# Binder variants against Staphylococcus aureus RNA polymerase sigma factor SigS

SigS target sequence: MKFNDVYNKHHKIIHHLLKKYNISYNYDEYYQLLLIKMWQLSQIYKPSSNQSLSSFLFMRLNFYLIDLFRQQKRLNDIILCENHSPILTEQPTYFNEYDLRLQDVCALLNHRERQWLMLYLEGYKQYEIADIMSLSTSTIKLIKASVKRKCQRFFK

Starting minibinder sequence: SSSDEEAERDAKVRAAYEILRAKMAKKVEKFNGKDVDAEEDMEVDEEMKALGEKLIAEQPGFGDDDVKSIRLLVDLYASFFYFIMDDSN

Computed backbone of the complex, before any changes:
Amino acid sequence: MKFNDVYNKHHKIIHHLLKKYNISYNYDEYYQLLLIKMWQLSQIYKPSSNQSLSSFLFMRLNFYLIDLFRQQKRLNDIILCENHSPILTEQPTYFNEYDLRLQDVCALLNHRERQWLMLYLEGYKQYEIADIMSLSTSTIKLIKASVKRKCQRFFK
Amino acid sequence: SSSDEEAERDAKVRAAYEILRAKMAKKVEKFNGKDVDAEEDMEVDEEMKALGEKLIAEQPGFGDDDVKSIRLLVDLYASFFYFIMDDSN
């Protein structure tokens, strides 16, 4: 698969994601990062799934961009902590902000599943989640499958 | 009085959530067991964002936290769609 064929068919995904997250400052820099990632992802895509290449690229680029935002925020937090206090533990804000609004979903999920989901939504890769939760990658796959079934039930 | 006002506001917020959930449930049902293309993912993003902003505009009584929660829920439900349609384990 050639780079130009991937680019010509799928570059709209990059424009969409940059618009979705209101990226106007450093637009060209983010565009280049997503383009490089899109090429890397296209090289590892395995067409044996029910998921098309374009949907695979969309999902992985979306969470890659979230991961880039998270890394930038962590660098800023580290600088602030070195100057003033160790506040890194202050706010996994998604979990706290979601408690009231996620009551129905949280009622379906056990503690490990909730922890996994919050890390997944922050853009952590599965091997990073395994390390953070001190679980094997096989256990993480089982948790992911359970969360997927429960999310499907939530939308029925 | 103030607990009644909080309960009424929470009820309106939960009603907005149910509208978002119902919209997403239709998308999930439509694509259950089918190939999903990035065009469908982008359509979900655009439709869910538009619906969320419409619900916010219809309820000027929502506070900043309510508006933020609706926008986060729009993103959360879109992420659930991507996740549900992901064939990988």
């Amino acid at each position: 698969m050639k780079f130009n064929d991937v680019y010509n068919k799928h570059h709209k995904i990059i424009h969409h994601l940059l618009k979705k997250y209101n990226i106007s400052y450093n637009y060209d820099e983010y565009y280049q990062l997503l383009l490089i990632k899109m090429w890397q992802l296209s090289q590892i895509y395995k067409p044996s799934s029910n998921q098309s290449l374009s949907s695979f690229l969309f999902m992985r680029l979306n969470f890659y961009l979230i991961d880039l935002f998270r890394q930038q925020k962590r660098l800023n937090d580290i600088i602030l902590c070195e100057n003033h206090s160790p506040i890194l533990t202050e706010q996994p804000t998604y979990f706290n902000e979601y408690d009231l609004r996620l009551q129905d979903v949280c009622a379906l999920l056990n503690h490990r599943e909730r922890q996994w989901l919050m890390l997944y939504l922050e853009g952590y890769k599965q091997y990073e989640i395994a390390d953070i939760m001190s679980l094997s990658t096989s256990t993480i796959k089982l948790i992911k499958a359970s969360v997927k079934r429960k999310c499907q039930r939530f939308f029925k | 009085s103030s607990s009644d006002e909080e309960a009424e506001r929470d009820a309106k917020v939960r009603a907005a959530y149910e509208i978002l959930r119902a919209k997403m449930a239709k998308k999930v049902e439509k694509f259950n067991g089918k190939d999903v293309d990035a065009e469908e993912d982008m359509e979900v993003d655009e439709e869910m964002k538009a619906l969320g902003e419409k619900l916010i505009a219809e309820q000027p009584g929502f506070g900043d936290d309510d508006v933020k929660s609706i926008r986060l829920l729009v993103d959360l439900y879109a992420s659930f769609f991507y996740f549900i349609m992901d064939d990988s384990n």

All structures and binding effects described here were predicted by computation, and none was measured experimentally.

## Candidate 1: p.Arg21Lys and p.Asp41Phe

In binder helix 1, Arg21 lay against target Phe154 and Phe155 and hydrogen-bonded to the Phe154 backbone. In helix 2, Asp41 hydrogen-bonded to target Ser55 and touched Phe58. Predicted affinity increased with the two edits, and this candidate became the current lead.

Lys21 kept the arginine's contacts, while Phe41 rested on target Phe58 and Met59. A hydrophobic side chain probably suited that nonpolar patch better than a carboxylate, although neither edit was tested alone.

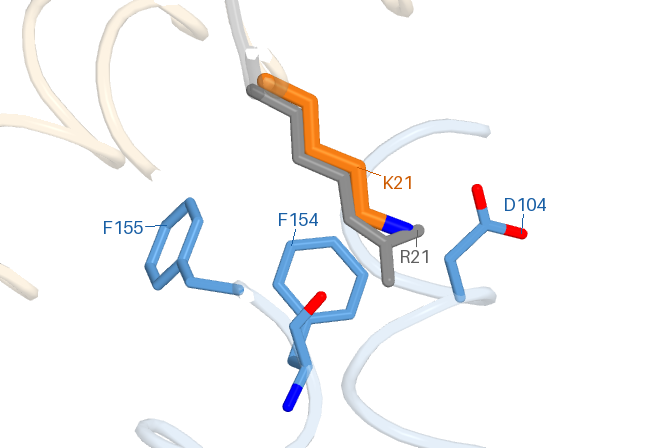
The p.Arg21Lys edit, with the old side chain in gray, the new one in orange, and target Asp104, Phe154 and Phe155 in blue. Each close-up shows one of several predicted models, with close polar atoms joined by dashes; only those that persist from model to model count as bonds in the text.

## Candidate 2: p.Tyr17Ala and p.Asp75Ser

Binder Tyr17, in helix 1, touched and hydrogen-bonded to target Arg101; Asp75, in helix 3, had no stable partner. Computed binding hardly moved, and the current lead stayed. Ala17 lost the contact and Ser75 only grazed target Pro92. Other binder residues, including Asp10, engaged Arg101 and may have compensated.

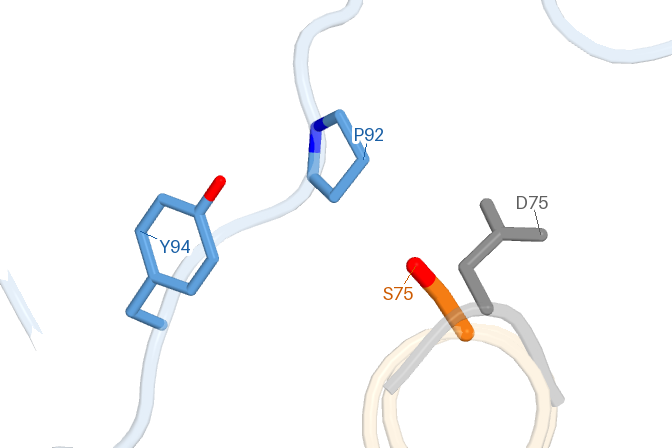
The p.Asp75Ser edit with target Pro92 and Tyr94.

## Candidate 3: p.Asp35Glu and p.Asp87Asn

Both edits fell in binder loops. Asp35 touched target Asn50 and Gln51 and hydrogen-bonded to Ser52 and Ser55, whereas binder Asp87 had no lasting contact. Predicted affinity was essentially unchanged, so neither edit was kept. Glu35 preserved the bonds to target Ser52 and Asn87 brushed Asn50, consistent with conservative polar exchanges.

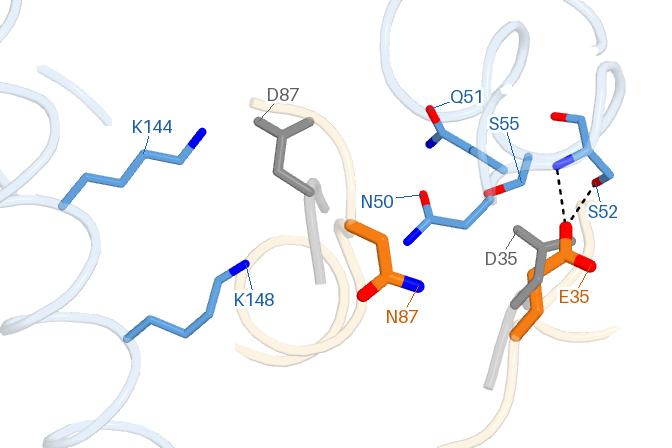
The p.Asp35Glu and p.Asp87Asn edits with target Asn50, Gln51, Ser52 and Ser55.

## Candidate 4: p.Leu72Phe and p.Leu73Val

In binder helix 3, Leu72 had no persistent contact and Leu73 leaned on target Arg101. The modelled interaction got slightly stronger, making this the current lead.

Val73 still met Arg101, and Phe72 reached target Pro86, Ile87, Glu90, Arg101 and Leu102. The larger ring may have buried more surface, but its partners shifted in later models, so that explanation is tentative.

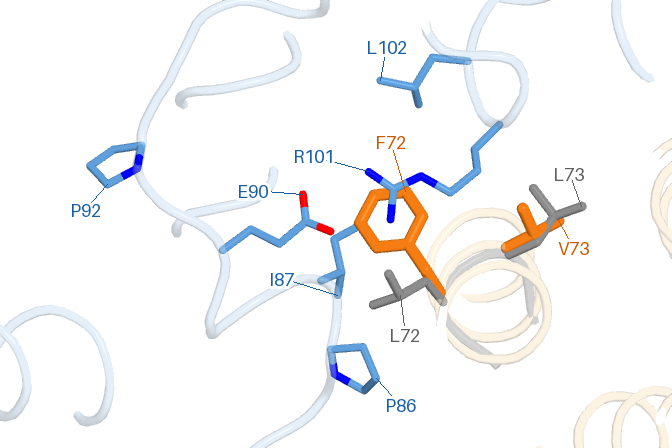
The p.Leu72Phe and p.Leu73Val edits with target Pro86, Ile87, Glu90, Arg101 and Leu102.

## Candidate 5: p.Lys21Asp and p.Asp87Thr

Binder Lys21 lay across target Phe154 and Phe155 and bonded to the Phe154 backbone, while binder Asp87 remained unengaged. This candidate was predicted to bind worse and was set aside.

Asp21 left both rings for a salt bridge with target Arg101, and binder Val28 also lost Phe155. Thr87 gained a hydrogen bond to the backbone of target Asn50. The likelier cause was position 21, since aspartate has neither a long aliphatic stem nor a side-chain donor.

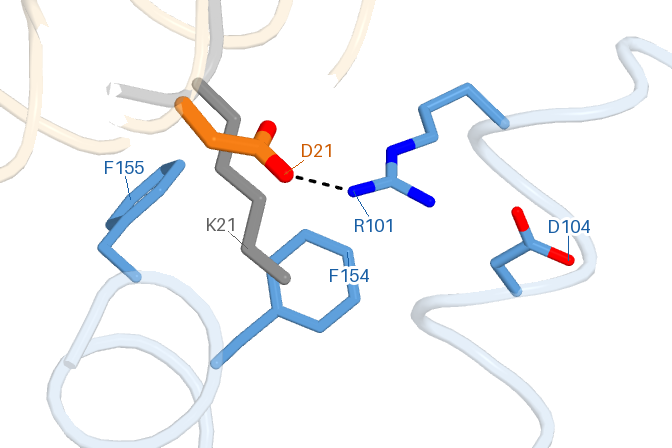
The p.Lys21Asp edit with target Arg101, Asp104, Phe154 and Phe155.

## Candidate 6: p.Val36Thr and p.Met42Leu

The backbone of binder loop residue Val36 hydrogen-bonded to target Ser55, and Met42, in helix 2, sat against target Lys12, His16 and Phe58. Computed binding went down, and the edits were dropped.

Leu42 kept the same neighbours. The Thr36 backbone bonded to target Ser52 instead, and binder Asp35 lost its bonds to that serine. Either the rearranged loop or a poorer fit of branched leucine could have been responsible.

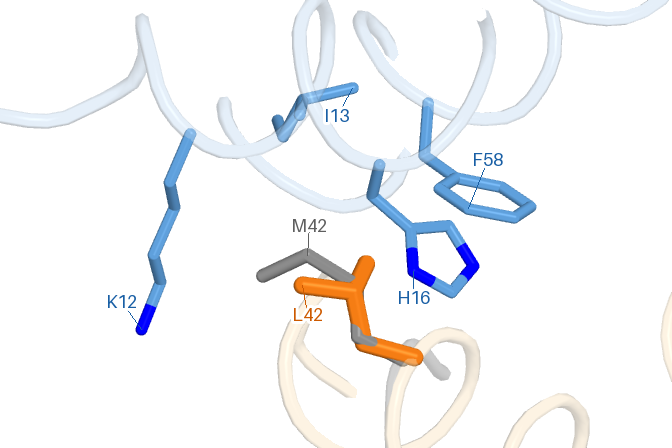
The p.Met42Leu edit with target Lys12, Ile13, His16 and Phe58.

## Candidate 7: p.Ser69Asp and p.Tyr77Gly

Along binder helix 3, Ser69 touched target Arg101, and Tyr77 nestled against target Phe154 and Phe155. Predicted affinity decreased sharply, leaving the current lead in place.

Asp69 and Gly77 made only glancing contacts, and binder Lys21 lost both its hydrogen bond and its contact with Phe155. Removing the ring probably hollowed out this aromatic cluster, and glycine also tends to weaken helices. A contribution from Asp69 could not be excluded.

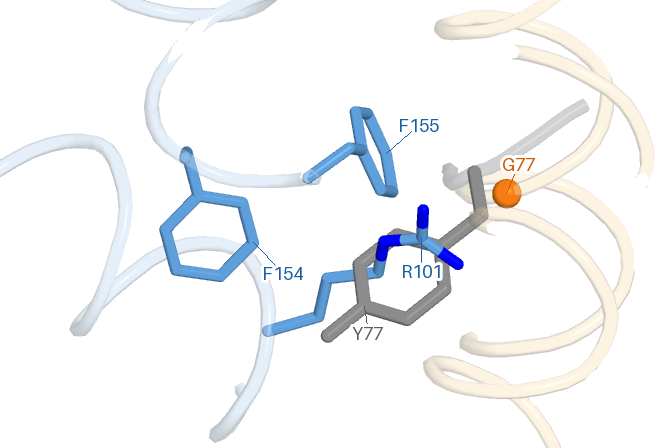
The p.Tyr77Gly edit with target Arg101, Phe154 and Phe155.

## Candidate 8: p.Phe80Leu and p.Phe83Leu

Binder Phe80, in helix 3, contacted target Val105, Leu117, Cys151 and Phe155. One turn along, Phe83 sat among target Trp116, Tyr120, Lys144, Val147, Lys148 and Cys151. The pair of edits was predicted to stabilize the complex slightly and was carried into the current lead.

The leucines kept most of those partners, giving up Cys151 and Val147, and binder Asp86 gained a salt bridge with target Lys144. Smaller hydrophobic side chains may have let the end of the helix settle more comfortably.

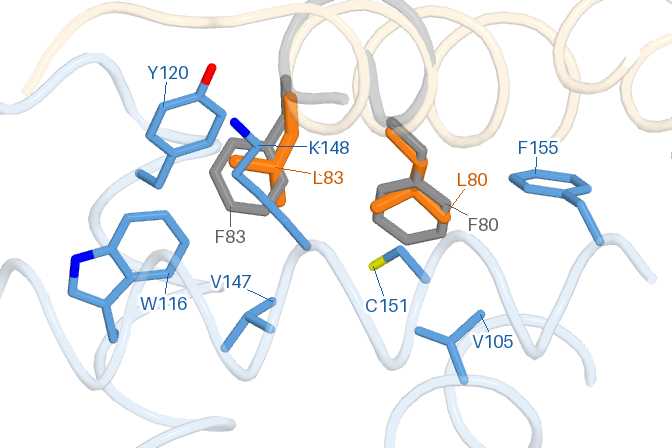
The p.Phe80Leu and p.Phe83Leu edits with target Val105, Trp116, Tyr120, Lys148 and Phe155.

## Candidate 9: p.Ala38Trp and p.Ser79Met

Binder Ala38, in helix 2, touched target Ile13, Ser54 and Phe58, with a backbone hydrogen bond to Ser54. Ser79, in helix 3, skimmed target Leu121. The modelled interaction was about as strong as before, and the current lead stood.

Trp38 kept the backbone bond and reached target Lys12, while Met79 met target Phe63, Ile66 and Leu121. Losses elsewhere, including binder Met42's contact with Phe58, may have offset the added packing.

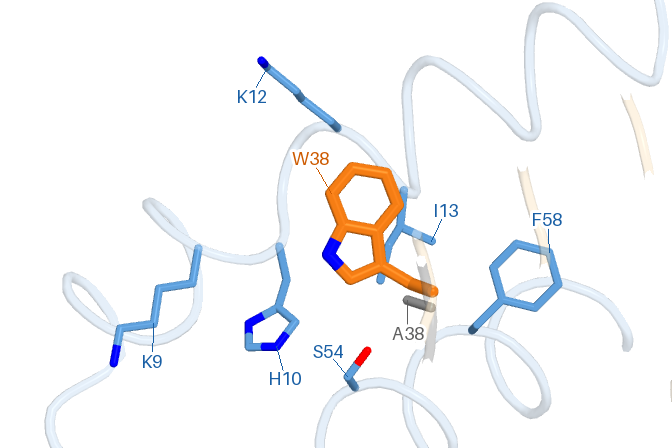
The p.Ala38Trp edit with target Lys12, Ile13, Ser54 and Phe58.

## Candidate 10: p.Ala38Tyr and p.Met42Tyr

Binder Ala38 and Met42 shared target Phe58, with the former also bonding to Ser54 and the latter touching His16. With tyrosine at both positions, the modelled interaction got weaker, and the pair was discarded.

Tyr38 hydrogen-bonded to target His16 but lost the backbone bond to Ser54, and Tyr42 no longer reached Phe58. Since tryptophan had been tolerated at 38, losing the methionine or crowding two rings together seemed likelier causes than bulk at 38 alone.

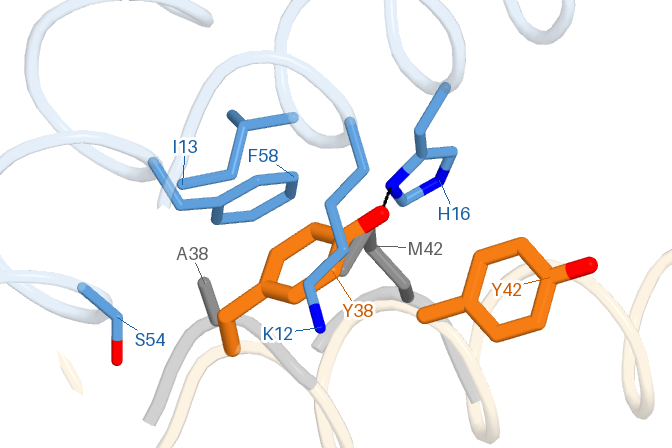
The p.Ala38Tyr and p.Met42Tyr edits with target Ile13, His16, Ser54 and Phe58.

## Candidate 11: p.Tyr17Ala and p.Ser69Val

Binder Tyr17 rested on target Arg101, and binder Ser69 now lacked a steady partner. Computed binding stayed level, so the edits were not retained. Neither new residue held a target contact, suggesting that the tyrosine's packing contributed little.

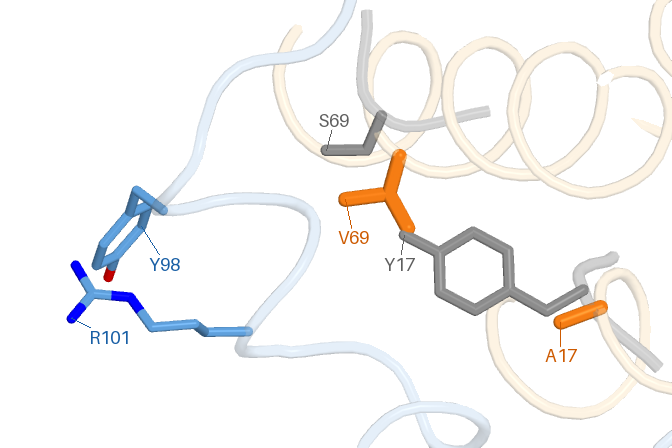
The p.Tyr17Ala and p.Ser69Val edits with target Tyr98 and Arg101.

## Candidate 12: p.Asp35Tyr and p.Ala38Met

Binder Asp35 hydrogen-bonded to target Ser52, and Ala38 faced target Ile13, Ser54 and Phe58. This candidate was predicted to bind about as well as the current lead, which remained.

Tyr35 kept the bond and spread over target Asn50 and Gln51. Met38 added target His10 and Lys12 but lost the backbone bond to Ser54. Covering more of this largely polar surface apparently brought no net benefit.

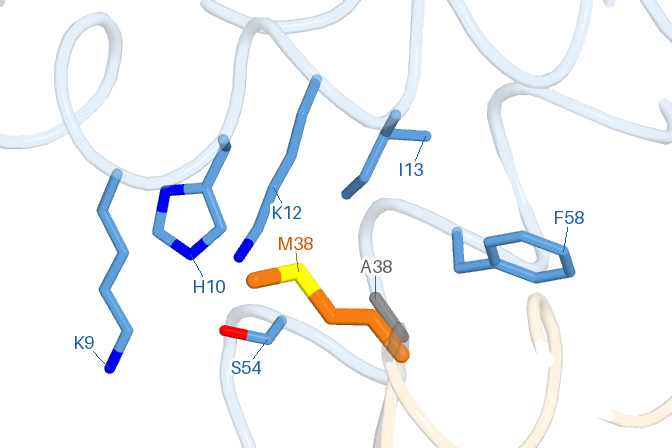
The p.Ala38Met edit with target His10, Lys12, Ile13, Ser54 and Phe58.

## Candidate 13: p.Asp65Lys and p.Ala78Leu

In binder helix 3, Asp65 had no regular partner and Ala78 only just reached target Lys20. Predicted affinity held steady, and neither edit was adopted. Lys65 and Leu78 were no more engaged than their predecessors, which probably explained the indifference to charge and size.

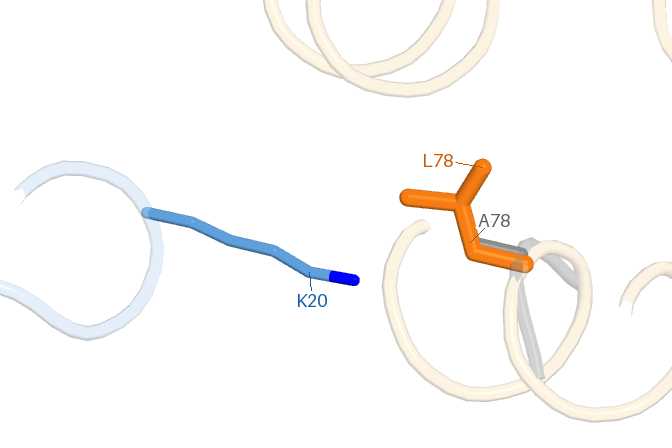
The p.Ala78Leu edit with target Lys20.

## Candidate 14: p.Phe41Met and p.Ser69Ile

Binder Phe41 covered target Ser55, Phe58 and Met59, while binder Ser69 was free. There was no appreciable change in computed binding, and the current lead was kept. Met41 still covered Phe58 and Met59, and Ile69 touched target Asp99. Position 41 seemed to call for hydrophobic character more than for a ring.

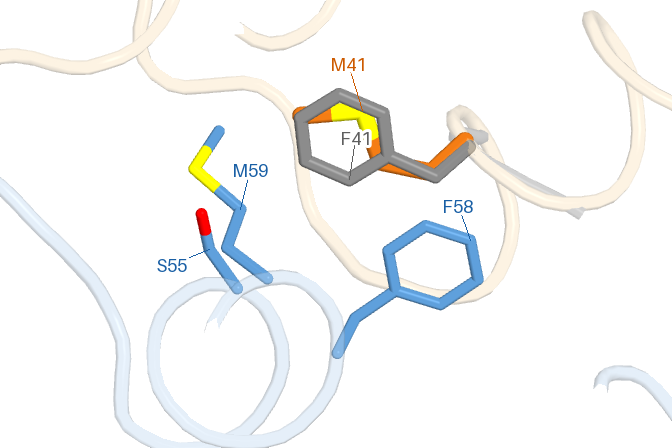
The p.Phe41Met edit with target Ser55, Phe58 and Met59.

## Candidate 15: p.Ala38His and p.Phe41Ile

Binder Ala38 and Phe41 both met target Phe58, with Phe41 extending to Ser55 and Met59. The edits were predicted neither to stabilize nor to destabilize the complex appreciably and went no further.

His38 added hydrogen bonds to target Ser54 and the Lys9 backbone, whereas Ile41 retained only Phe58. Polar gains may have balanced reduced packing.

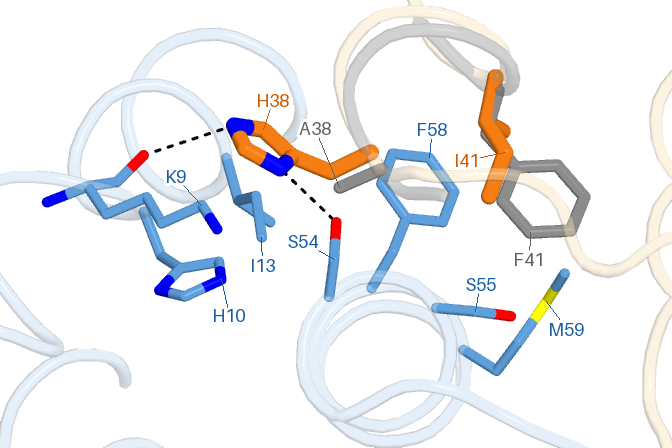
The p.Ala38His and p.Phe41Ile edits with target Lys9, Ser54, Phe58 and Met59.

## Candidate 16: p.Glu18Trp and p.Phe41Met

Glu18, in binder helix 1, made no sustained contact, and Phe41 lay on target Ser55, Phe58 and Met59. The modelled interaction remained comparable, so the current lead stayed. Trp18 found no partner, and Met41 again held Phe58 and Met59, apparently an adequate substitute for the ring.

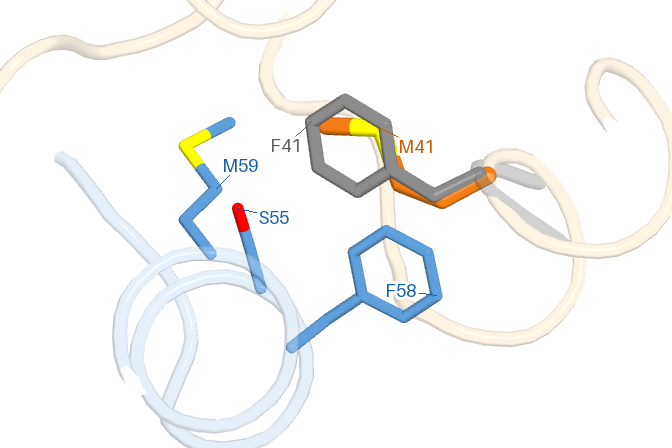
The p.Phe41Met edit beside target Ser55, Phe58 and Met59.

## Candidate 17: p.Tyr17Ala and p.Lys49Glu

Binder Tyr17 touched target Arg101, and Lys49, in helix 2, brushed target Lys19 and Asn22. Predicted affinity was little altered, and the edits were left behind. Ala17 scarcely reached Arg101, and Glu49 formed no stable salt bridge with Lys19, so both positions looked peripheral.

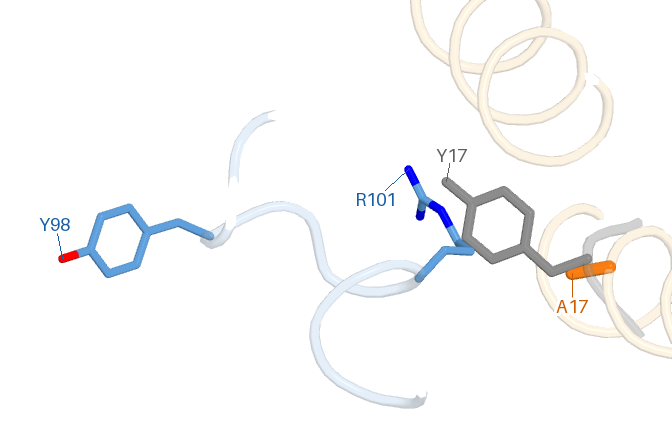
The p.Tyr17Ala edit with target Tyr98 and Arg101.

## Candidate 18: p.Ser69Val and p.Tyr77Phe

Binder Ser69 had no firm contact, while Tyr77 sat against target Phe154 and Phe155. Computed binding roughly matched that of the current lead, which was retained.

Val69 touched target Tyr98 and Arg101, and Phe77 preserved both aromatic contacts. Taken with the glycine variant, this suggested that the ring mattered and the hydroxyl was dispensable.

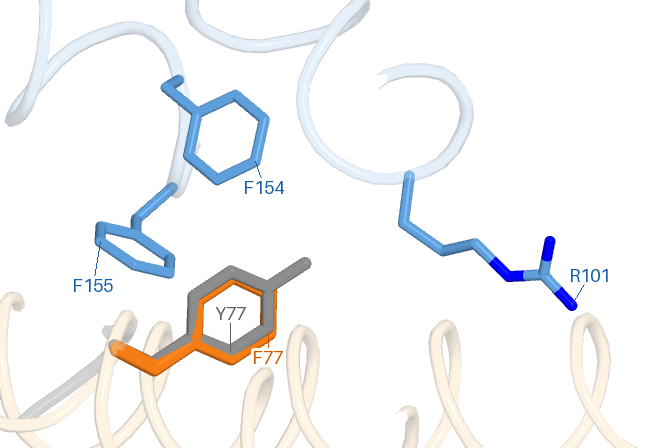
The p.Tyr77Phe edit with target Arg101, Phe154 and Phe155.

## Candidate 19: p.Tyr17Ala and p.Asp65Lys

Binder Tyr17 leaned on target Arg101, and binder Asp65 was unpaired. The candidate was predicted to bind much as before and was not taken forward. Ala17 lost the contact and Lys65 merely grazed target Glu97, again implying that little depended on either side chain.

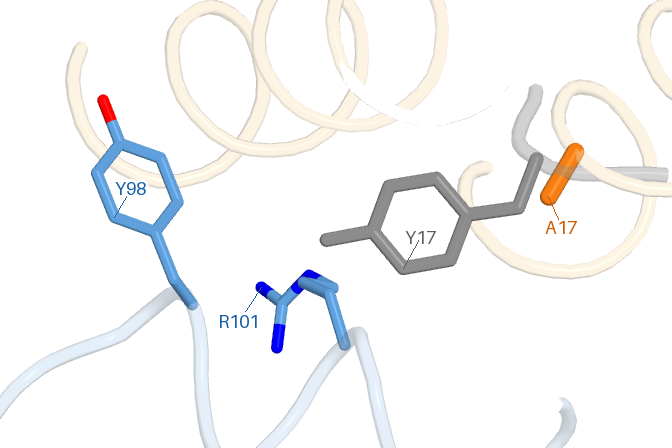
The p.Tyr17Ala edit beside target Tyr98 and Arg101.

## The final design and what the predictions favored

Candidate 8 was the best overall, carrying p.Arg21Lys, p.Asp41Phe, p.Leu72Phe, p.Leu73Val, p.Phe80Leu and p.Phe83Leu. It was predicted to bind far better than the starting design, and its interface was modelled with confidence.

Final sequence: SSSDEEAERDAKVRAAYEILKAKMAKKVEKFNGKDVDAEEFMEVDEEMKALGEKLIAEQPGFGDDDVKSIRFVVDLYASLFYLIMDDSN

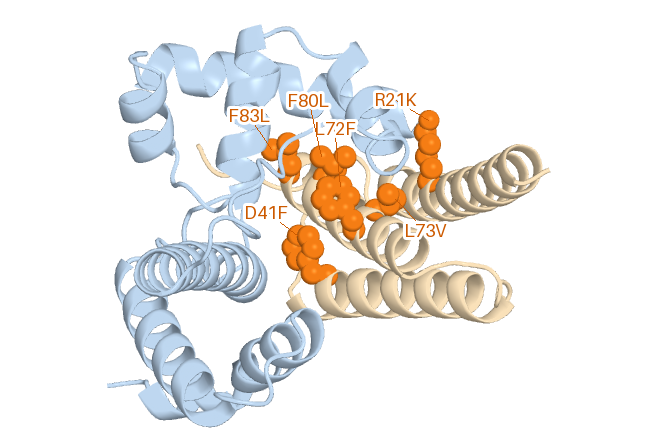
The final complex, with the target in pale blue, the binder in pale orange and side chains that differ from the start as orange spheres.

The predictions favored a binder that covered two hydrophobic regions of SigS. In the first, target Phe154 and Phe155 were best served by an aromatic ring at binder position 77 and a long hydrogen-bond donor such as lysine at 21, supported by binder Met24, Ala25, Val28 and Ile84. Leucines at 80 and 83 extended this packing to target Val105, Trp116, Leu117 and Tyr120 and, as a pair, were slightly preferred to phenylalanines.

In the second region, around target Phe58 and Met59, the models favored a hydrophobic residue at binder position 41 and retention of Met42. Polar contacts bordered both regions: binder Asp35 with target Ser52, binder Asp45 with target His16 and Lys20, and binder Asp86 with target Lys144, although Asp45 and Asp86 were never varied.

The predictions argued against glycine at binder position 77, aspartate at 21, and leucine or tyrosine at 42, with the caveat that each came with a second edit. Added bulk at 38 and changes at 17, 18, 49, 65 or 69 brought no predicted gain.